# Reading the interface of a minibinder against a DUF3617 family protein

The starting design is an 87-residue helical minibinder. Its fourth helix lies across the target's strands and loops, while its third meets a neighbouring loop. The target is a DUF3617 family protein from Alphaproteobacteria, possibly just one domain of it.

Target sequence: MSLNTIASAVLAAIAITVPAKAATFLDGAYGSKEGCTYAKTGESSGADDFLLLNDEGVTTSVSACEFKGAAKKTANGFTIKAQCDAEGEKGPEDTATLTKSAKGYTVSFTDGTRLGPMPKCR

Starting binder sequence: MTAEELVEEILANAGSPNEEAVVLRIFQEIAGDEEKLRQVLRLLKERLEESEEDRERYRRFRRVYRAWADLYYDFLRRSWRERRRAA

Here is the predicted structure of the unmutated complex.
């Protein structure tokens, strides 16, 4: 029994440890014109039609849903845990369903709320 | 100041030439306190709903509510980005 087995287990944990989060799962940002401008410039005009989807979450002019944990791939997109703040009220964790179509992504929640479709930001 | 007092100051300036400056100043003064930022948003929404019978007041209150919401949800998006960099 060699100490190399213990050291190899430590090295294997170091060498095999993939980053704990799969934070990047989309191929870029998706959104309305205003959301995509924000993604590019960091500026927002407060337009009513703000929509932005990225790896961090999905937001509107009056809500923000933060993604939690890893996305799970589905046939037409992903599911991911999300926690929303809508008009200043934080809700419990929910499951967001991201569905890709020719028009981009639509995000759906278990209460029937739908956001989008959001085209890919250029 | 309490969130209620901040909301009264915002609403007293809604529709005035100083509206945008007052909203931004107050937001920046409490930007370190997410809970208070959220409470101001909720109170502005309550006051907006209470103003529905007065079209002109409703328009003024909606404008400041939307301005605060834009700042608040931008703040949340930026804080998510900071957590990702720190992780």
């Amino acid at each position: 029994m060699s100490l190399n087995t213990i050291a190899s287990a430590v090295l294997a944990a170091i060498a095999i440890t993939v980053p704990a989060k799969a934070a990047t799962f989309l191929d870029g940002a998706y959104g309305s014109k205003e959301g995509c401008t924000y993604a590019k410039t960091g500026e927002s005009s407060g337009a009513d039609d703000f929509l932005l989807l990225n790896d961090e979450g999905v937001t509107t002019s009056v809500s923000a849903c933060e993604f939690k944990g890893a996305a799970k791939k589905t046939a037409n997109g992903f599911t991911i845990k999300a926690q929303c703040d809508a008009e200043g009220e934080k809700g419990p964790e929910d499951t967001a369903t991201l569905t890709k179509s020719a028009k981009g992504y639509t995000v759906s929640f278990t209460d029937g709320t739908r956001l989008g479709p959001m085209p890919k930001c250029r | 100041m309490t969130a209620e007092e901040l909301v009264e100051e915002i609403l007293a300036n809604a529709g005035s030439p100083n509206e945008e400056a007052v909203v931004l100043r107050i937001f920046q003064e409490i930007a370190g306190d997410e809970e208070k930022l959220r409470q101001v948003l909720r109170l502005l929404k309550e006051r907006l709903e209470e103003s529905e019978e007065d079209r002109e007041r409703y328009r003024r209150f909606r404008r400041v509510y939307r301005a605060w919401a834009d700042l608040y949800y931008d703040f949340l998006r930026r804080s998510w980005r900071e957590r990702r960099r720190a992780a």

All structures and binding changes here are computed predictions, unconfirmed by measurement. Each candidate makes swaps in the binder and is compared with the reference, the best design so far, which is initially the starting design.

## Helix 4 and the target's acidic side chains

Problem: What follows from Y72M and R84L, both in helix 4?

Solution: By the model, this candidate is far less likely to bind, and it has no reliable pose. In the reference, Tyr72 hydrogen-bonds to target Asp85, and Arg84 forms a salt bridge with target Glu56. Neither hydrophobic replacement can do that, so either loss may matter.

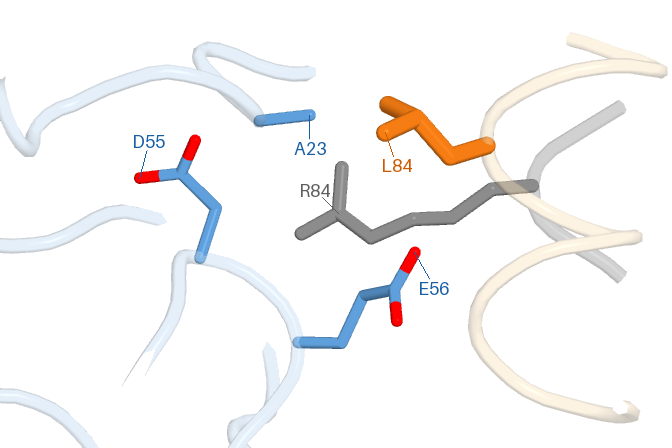
R84L overlaid on the reference pose near target Ala23, Asp55 and Glu56, with the old side chain gray, the new orange and target residues blue. These views use one predicted model apiece and draw its polar contacts as dashes; the discussion ignores those that don't recur across predictions.

Problem: How does Y73L in helix 4 fare alongside A87P at the binder's tip?

Solution: Binding becomes less likely in the model. Leu73 still packs on target Val62, Ser63 and Ala64, but lacks tyrosine's hydrogen bonds to target Asp85 and the nearby backbone. That is the likelier cause, since binder position 87 hardly meets the target.

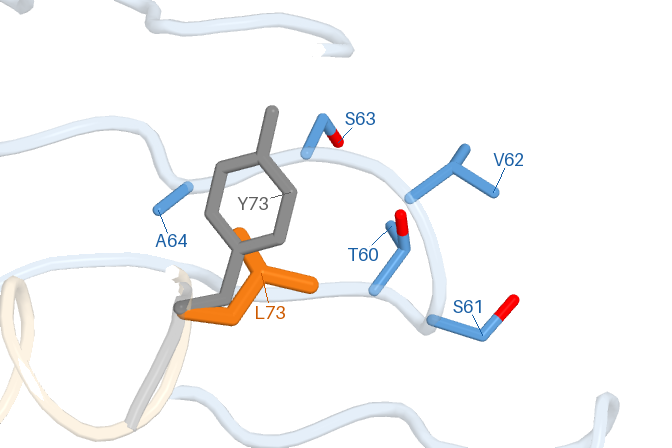
Y73L beside target Val62, Ser63 and Ala64, with the old binder overlaid on the new pose.

Problem: What about L41I and R42M in helix 3, with Y65K and Y72R in helix 4?

Solution: The model finds binding much less likely and settles on no dependable pose. The original residues contact target Asp85 and the Glu87–Glu89 loop. Placing positive charges near these acids is evidently not enough, though no single swap can be blamed.

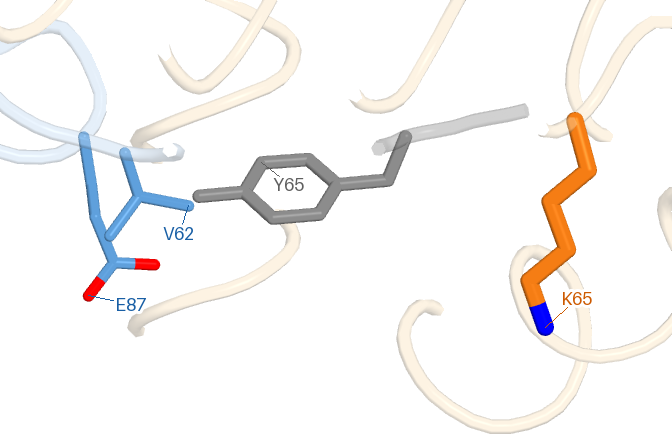
Y65K overlaid on the reference pose near target Val62 and Glu87.

Problem: Is the binder helped or hurt by R77N in helix 4 plus A87M?

Solution: It is far less likely to bind, by the model. Arg77 packs on target Tyr38, Phe50 and Thr59, whereas the shorter Asn77 keeps only a hydrogen bond to Thr59. Met87 makes no lasting contact, so lost reach at 77 is a plausible explanation.

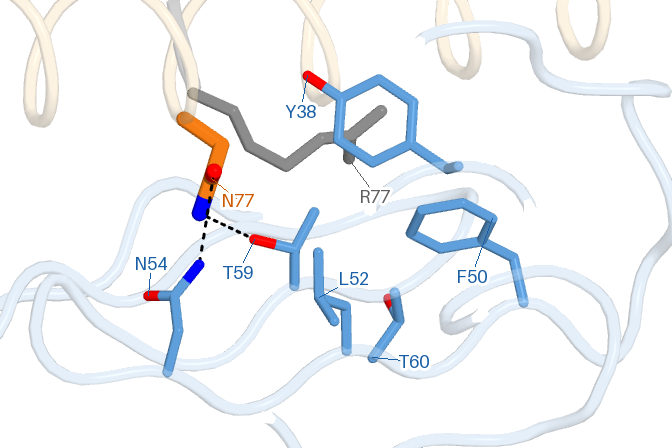
R77N near target Tyr38, Phe50 and Thr59.

## The Glu87 loop and the target's strands

Problem: What do K45R in helix 3 and F75L in helix 4 do?

Solution: The modelled likelihood of binding is about unchanged, and the reference stays. Arg45 adds a backbone hydrogen bond to target Glu87 and a salt bridge to target Glu89, but binder Arg84 loses its bridge to target Glu56. These may cancel out. Neither residue at 75 makes steady contact.

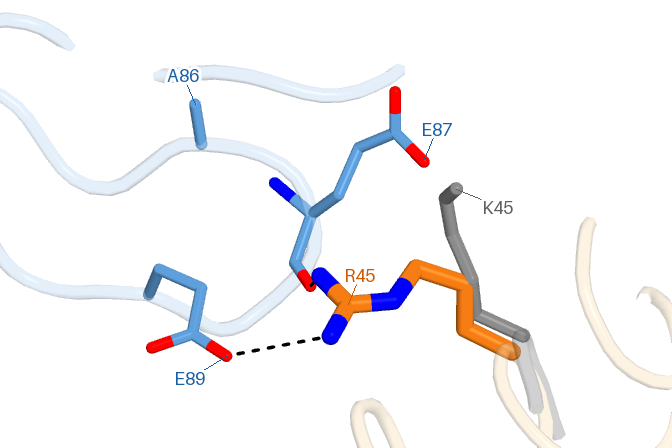
K45R beside target Glu87 and Glu89.

Problem: How does a candidate with E34H, R62N, Y73V and R81K compare?

Solution: Its predicted chance of binding falls sharply, and its placement is uncertain. Binder positions 34 and 81 only graze the target. Suspicion therefore falls on losing Arg62's salt bridge to target Asp48, and on Val73, which is small and has no hydroxyl.

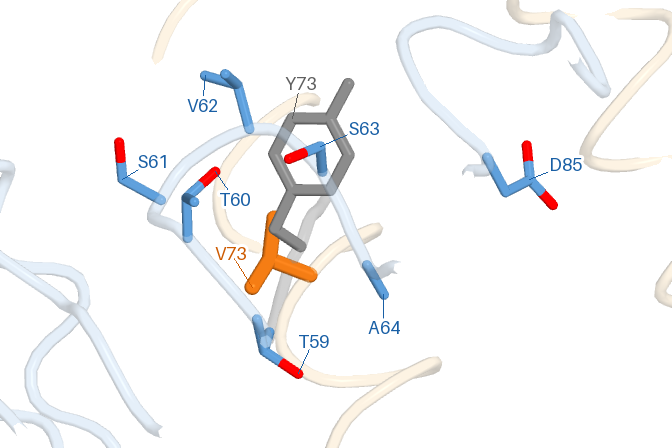
Y73V near target Val62, Ser63, Ala64 and Asp85.

Problem: What happens with R77F and W80K, a turn apart in helix 4?

Solution: Binding is much less likely, by the model, which yields no trustworthy pose. Phenylalanine cannot make Arg77's hydrogen bonds to target Tyr38 and Thr59. Lysine puts a charge where Trp80 covers target Gly57, Thr59 and Ala64. Either could be responsible.

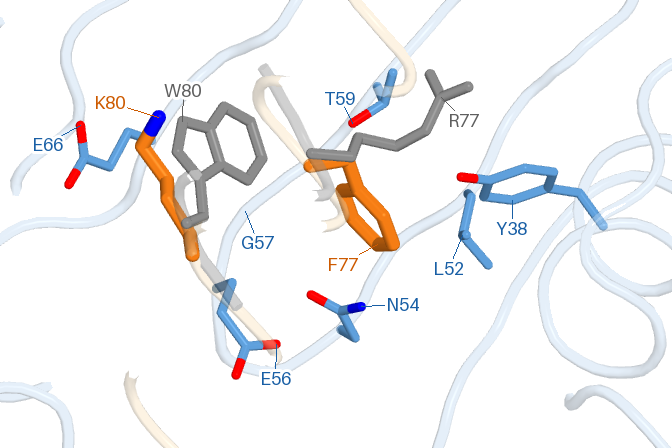
R77F and W80K among target Tyr38, Glu56, Thr59 and Glu66.

Problem: What comes of D70S, R81Y, R83L and R84Q along helix 4?

Solution: The model rates this candidate far less likely to bind. Ser70 loses the hydrogen bond to target Ser44, and the salt bridges from Arg83 and Arg84 to target Glu66 and Glu56 disappear. Tyr81 gains packing on target Tyr38, Ala39 and Gly42, apparently too little to compensate.

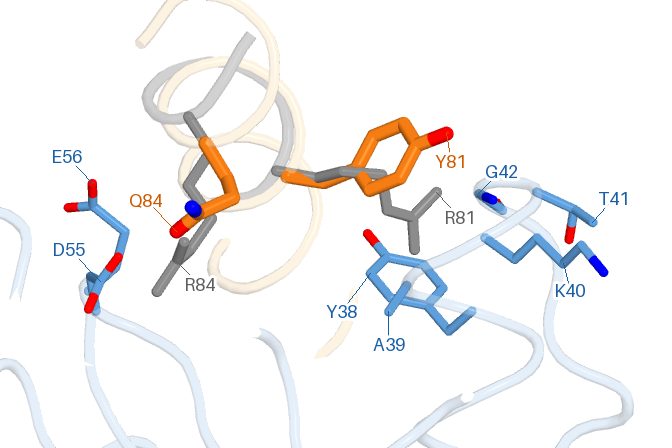
R84Q and R81Y near target Tyr38, Gly42, Asp55 and Glu56, with the old binder overlaid on the new pose.

Problem: Where do E19Y, K45R, Y73R and W80R leave the design?

Solution: It is much less likely to bind in the model, with no convincing pose. Glu19 has no steady contact, and K45R was tolerated earlier. That points to the arginines at 73 and 80, which replace well-packed rings with flexible, charged chains.

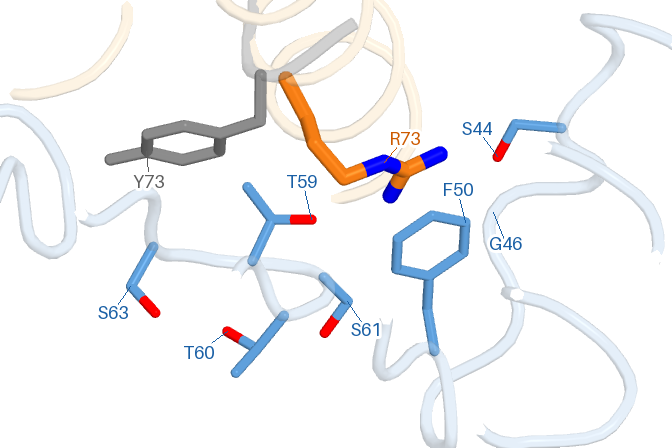
Y73R overlaid on the reference pose near target Phe50, Thr59, Ser61 and Ser63.

## The Ser44 loop and the Glu56 patch

Problem: What is the effect of Y65F and D70N in helix 4?

Solution: This candidate is more likely to bind, by the model, and becomes the reference. Phe65 trades a hydrogen bond with target Glu87 for packing on it and on target Val62. Asn70 keeps the bond to target Ser44 and adds one to the backbone of target Gly46. An amide can donate hydrogen bonds and carries no charge, which may suit this acidic neighbourhood, but the swaps are not tested separately.

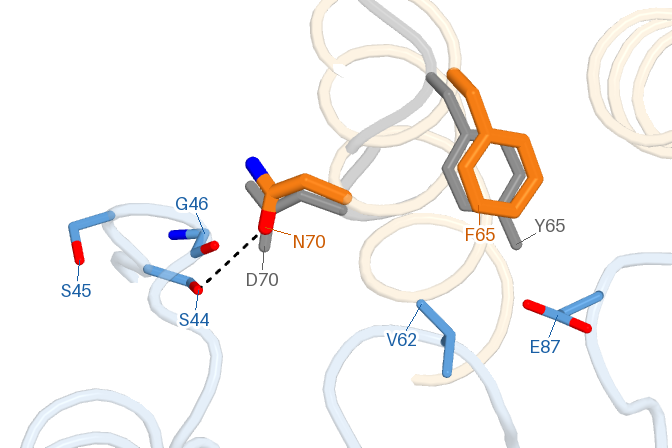
D70N and Y65F beside target Ser44, Gly46, Val62 and Glu87.

Problem: How do E34R, R38L, N70V and R81Y perform on that background?

Solution: The model makes binding far less likely. Leu38 no longer sits by the like-charged target Lys90, but Val70 cannot hydrogen-bond to target Ser44 or Gly46. Binder Arg62 and Tyr72 also let go of target Asp48 and Asp85. These polar losses probably outweigh any relief from repulsion.

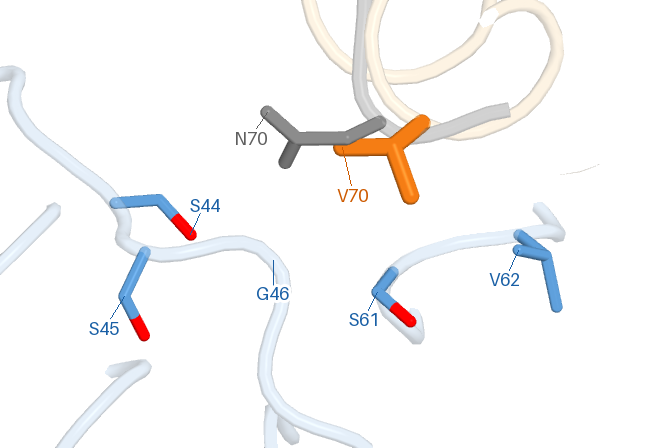
N70V near target Ser44, Gly46 and Ser61.

Problem: What results from W80M and R81A in helix 4?

Solution: Predicted binding becomes more likely, so both swaps pass into the reference. Met80 covers less than tryptophan, packing on target Glu56 and Glu66, while Ala81 only brushes Glu56. Binder Leu76 gains packing on target Ala64, but Arg77 loses its hydrogen bond to target Tyr38. The contacts do not clearly explain the gain.

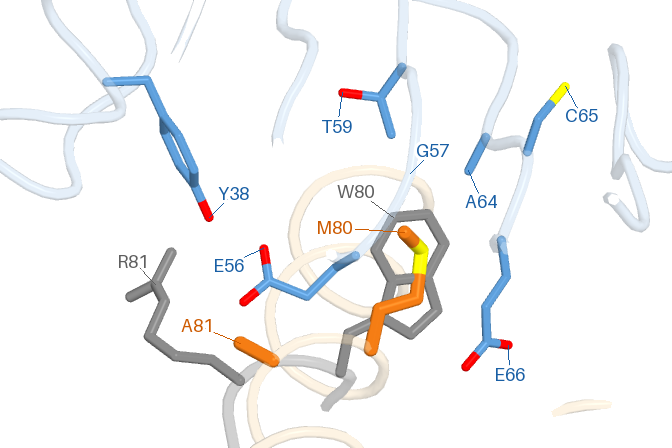
W80M and R81A near target Glu56, Thr59 and Glu66.

## Around the target's Asp85 and Tyr38

Problem: How does the binder respond to L76G and R85F in helix 4?

Solution: By the model it is far less likely to bind, and no firm pose emerges. Glycine removes Leu76's packing on target Ala64 and Asp85, and it also tends to destabilize helices. Binder Arg85 has no steady contact, making Gly76 the stronger suspect.

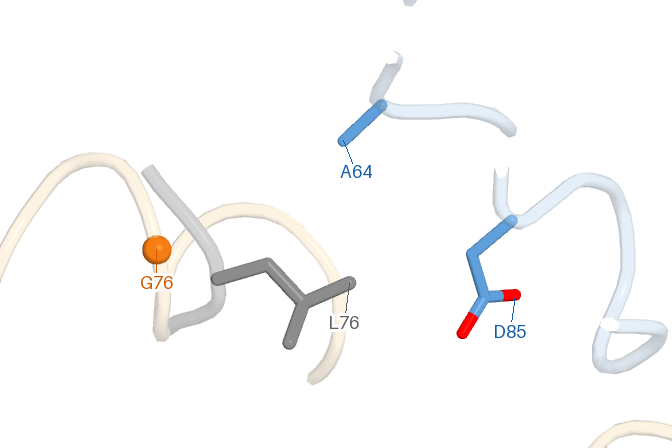
L76G beside target Ala64 and Asp85.

Problem: What about E35D and L41V in helix 3, with L76K and R78K in helix 4?

Solution: The model judges binding more likely, and this candidate becomes the reference. Val41 preserves packing on target Glu87 and Gly88. Lys78 keeps the backbone hydrogen bond to target Gly42 and adds one to target Tyr38. Asp35 makes no steady contact, and Lys76 barely reaches target Ala64 and Asp85. The credit cannot be divided, but Gly76's trouble now looks more like helix disruption than lost packing.

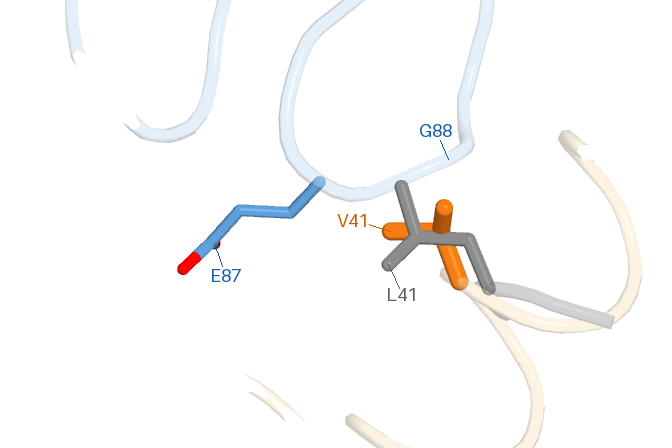
L41V against target Glu87 and Gly88.

Problem: What changes with D74W in helix 4 and A87V at the tip?

Solution: This candidate is less likely to bind, by the model. Trp74 packs on target Tyr38 and bonds to the backbone of target Gly42, but the hydrogen bonds to Tyr38 from Asp74 and Lys78 are both gone. Val87 has no lasting contact. Tyr38 seems to prefer polar partners here.

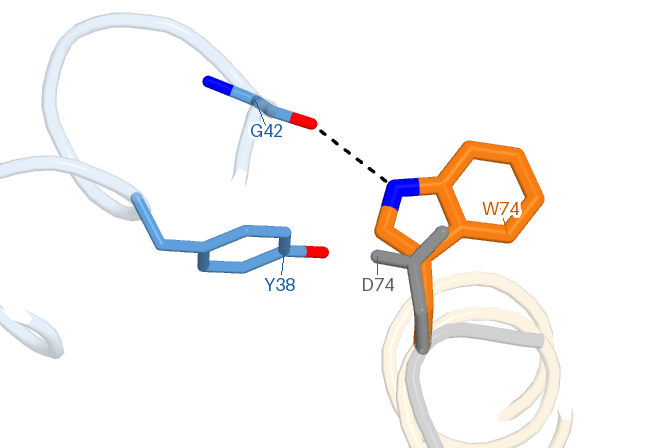
D74W beside target Tyr38 and Gly42.

Problem: How do F65H and R84L in helix 4 fare?

Solution: The modelled chance of binding drops. His65 loses the packing on target Val62. Leu84 still packs, but gives up arginine's salt bridge to target Asp55 and its hydrogen bonds to target Ala22, Ala23 and Thr24. Both losses may contribute.

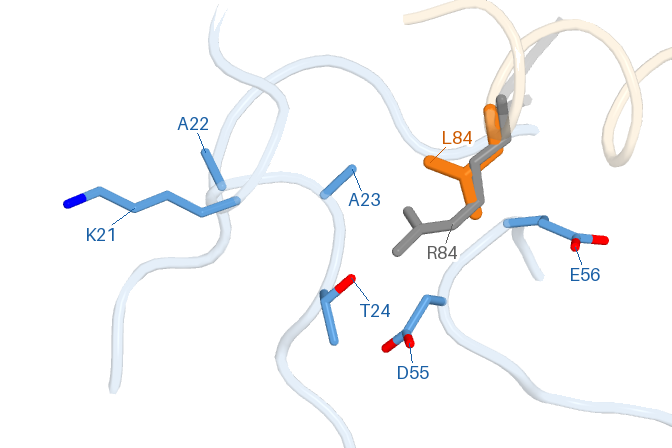
R84L near target Ala22, Ala23, Thr24 and Asp55.

## What this target wants from a binder

The best design carries E35D, L41V, Y65F, D70N, L76K, R78K, W80M and R81A. By the model it is far more likely to bind than the starting design, and its interface is confidently predicted.

Final binder sequence: MTAEELVEEILANAGSPNEEAVVLRIFQEIAGDEDKLRQVVRLLKERLEESEEDRERYRRFRRVFRAWANLYYDFKRKSMAERRRAA

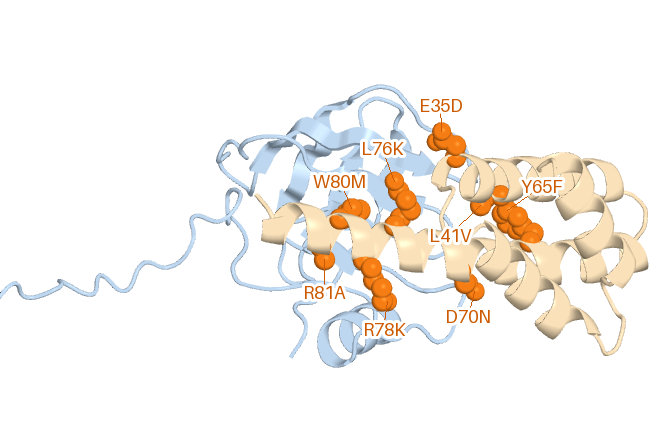
The final complex, with the target pale blue, the binder pale orange and side chains that differ from the start as orange spheres.

Because the swaps come in groups, preferences at single positions are inferences. The predictions favor a helix 4 centred on Tyr72 and Tyr73, which both pack on and hydrogen-bond to target Asp85, and on a long Arg77 lying across target Tyr38, Phe50 and Thr59.

Around that centre, they favor binder arginines facing target acids: 62 and 66 at Asp48, 83 at Glu66, and 84 at Asp55. Polar Asn70 suits the target's Gly46 loop, while Asp74 and Lys78 suit its Tyr38. Nonpolar Val41, Phe65 and Met80 supply packing, and a small alanine serves at 81.

The predictions argue against replacing either central tyrosine or Arg77, putting a positive charge at 80 or glycine at 76, and trading the polar side chains at 70, 74 or 84 for hydrophobic ones.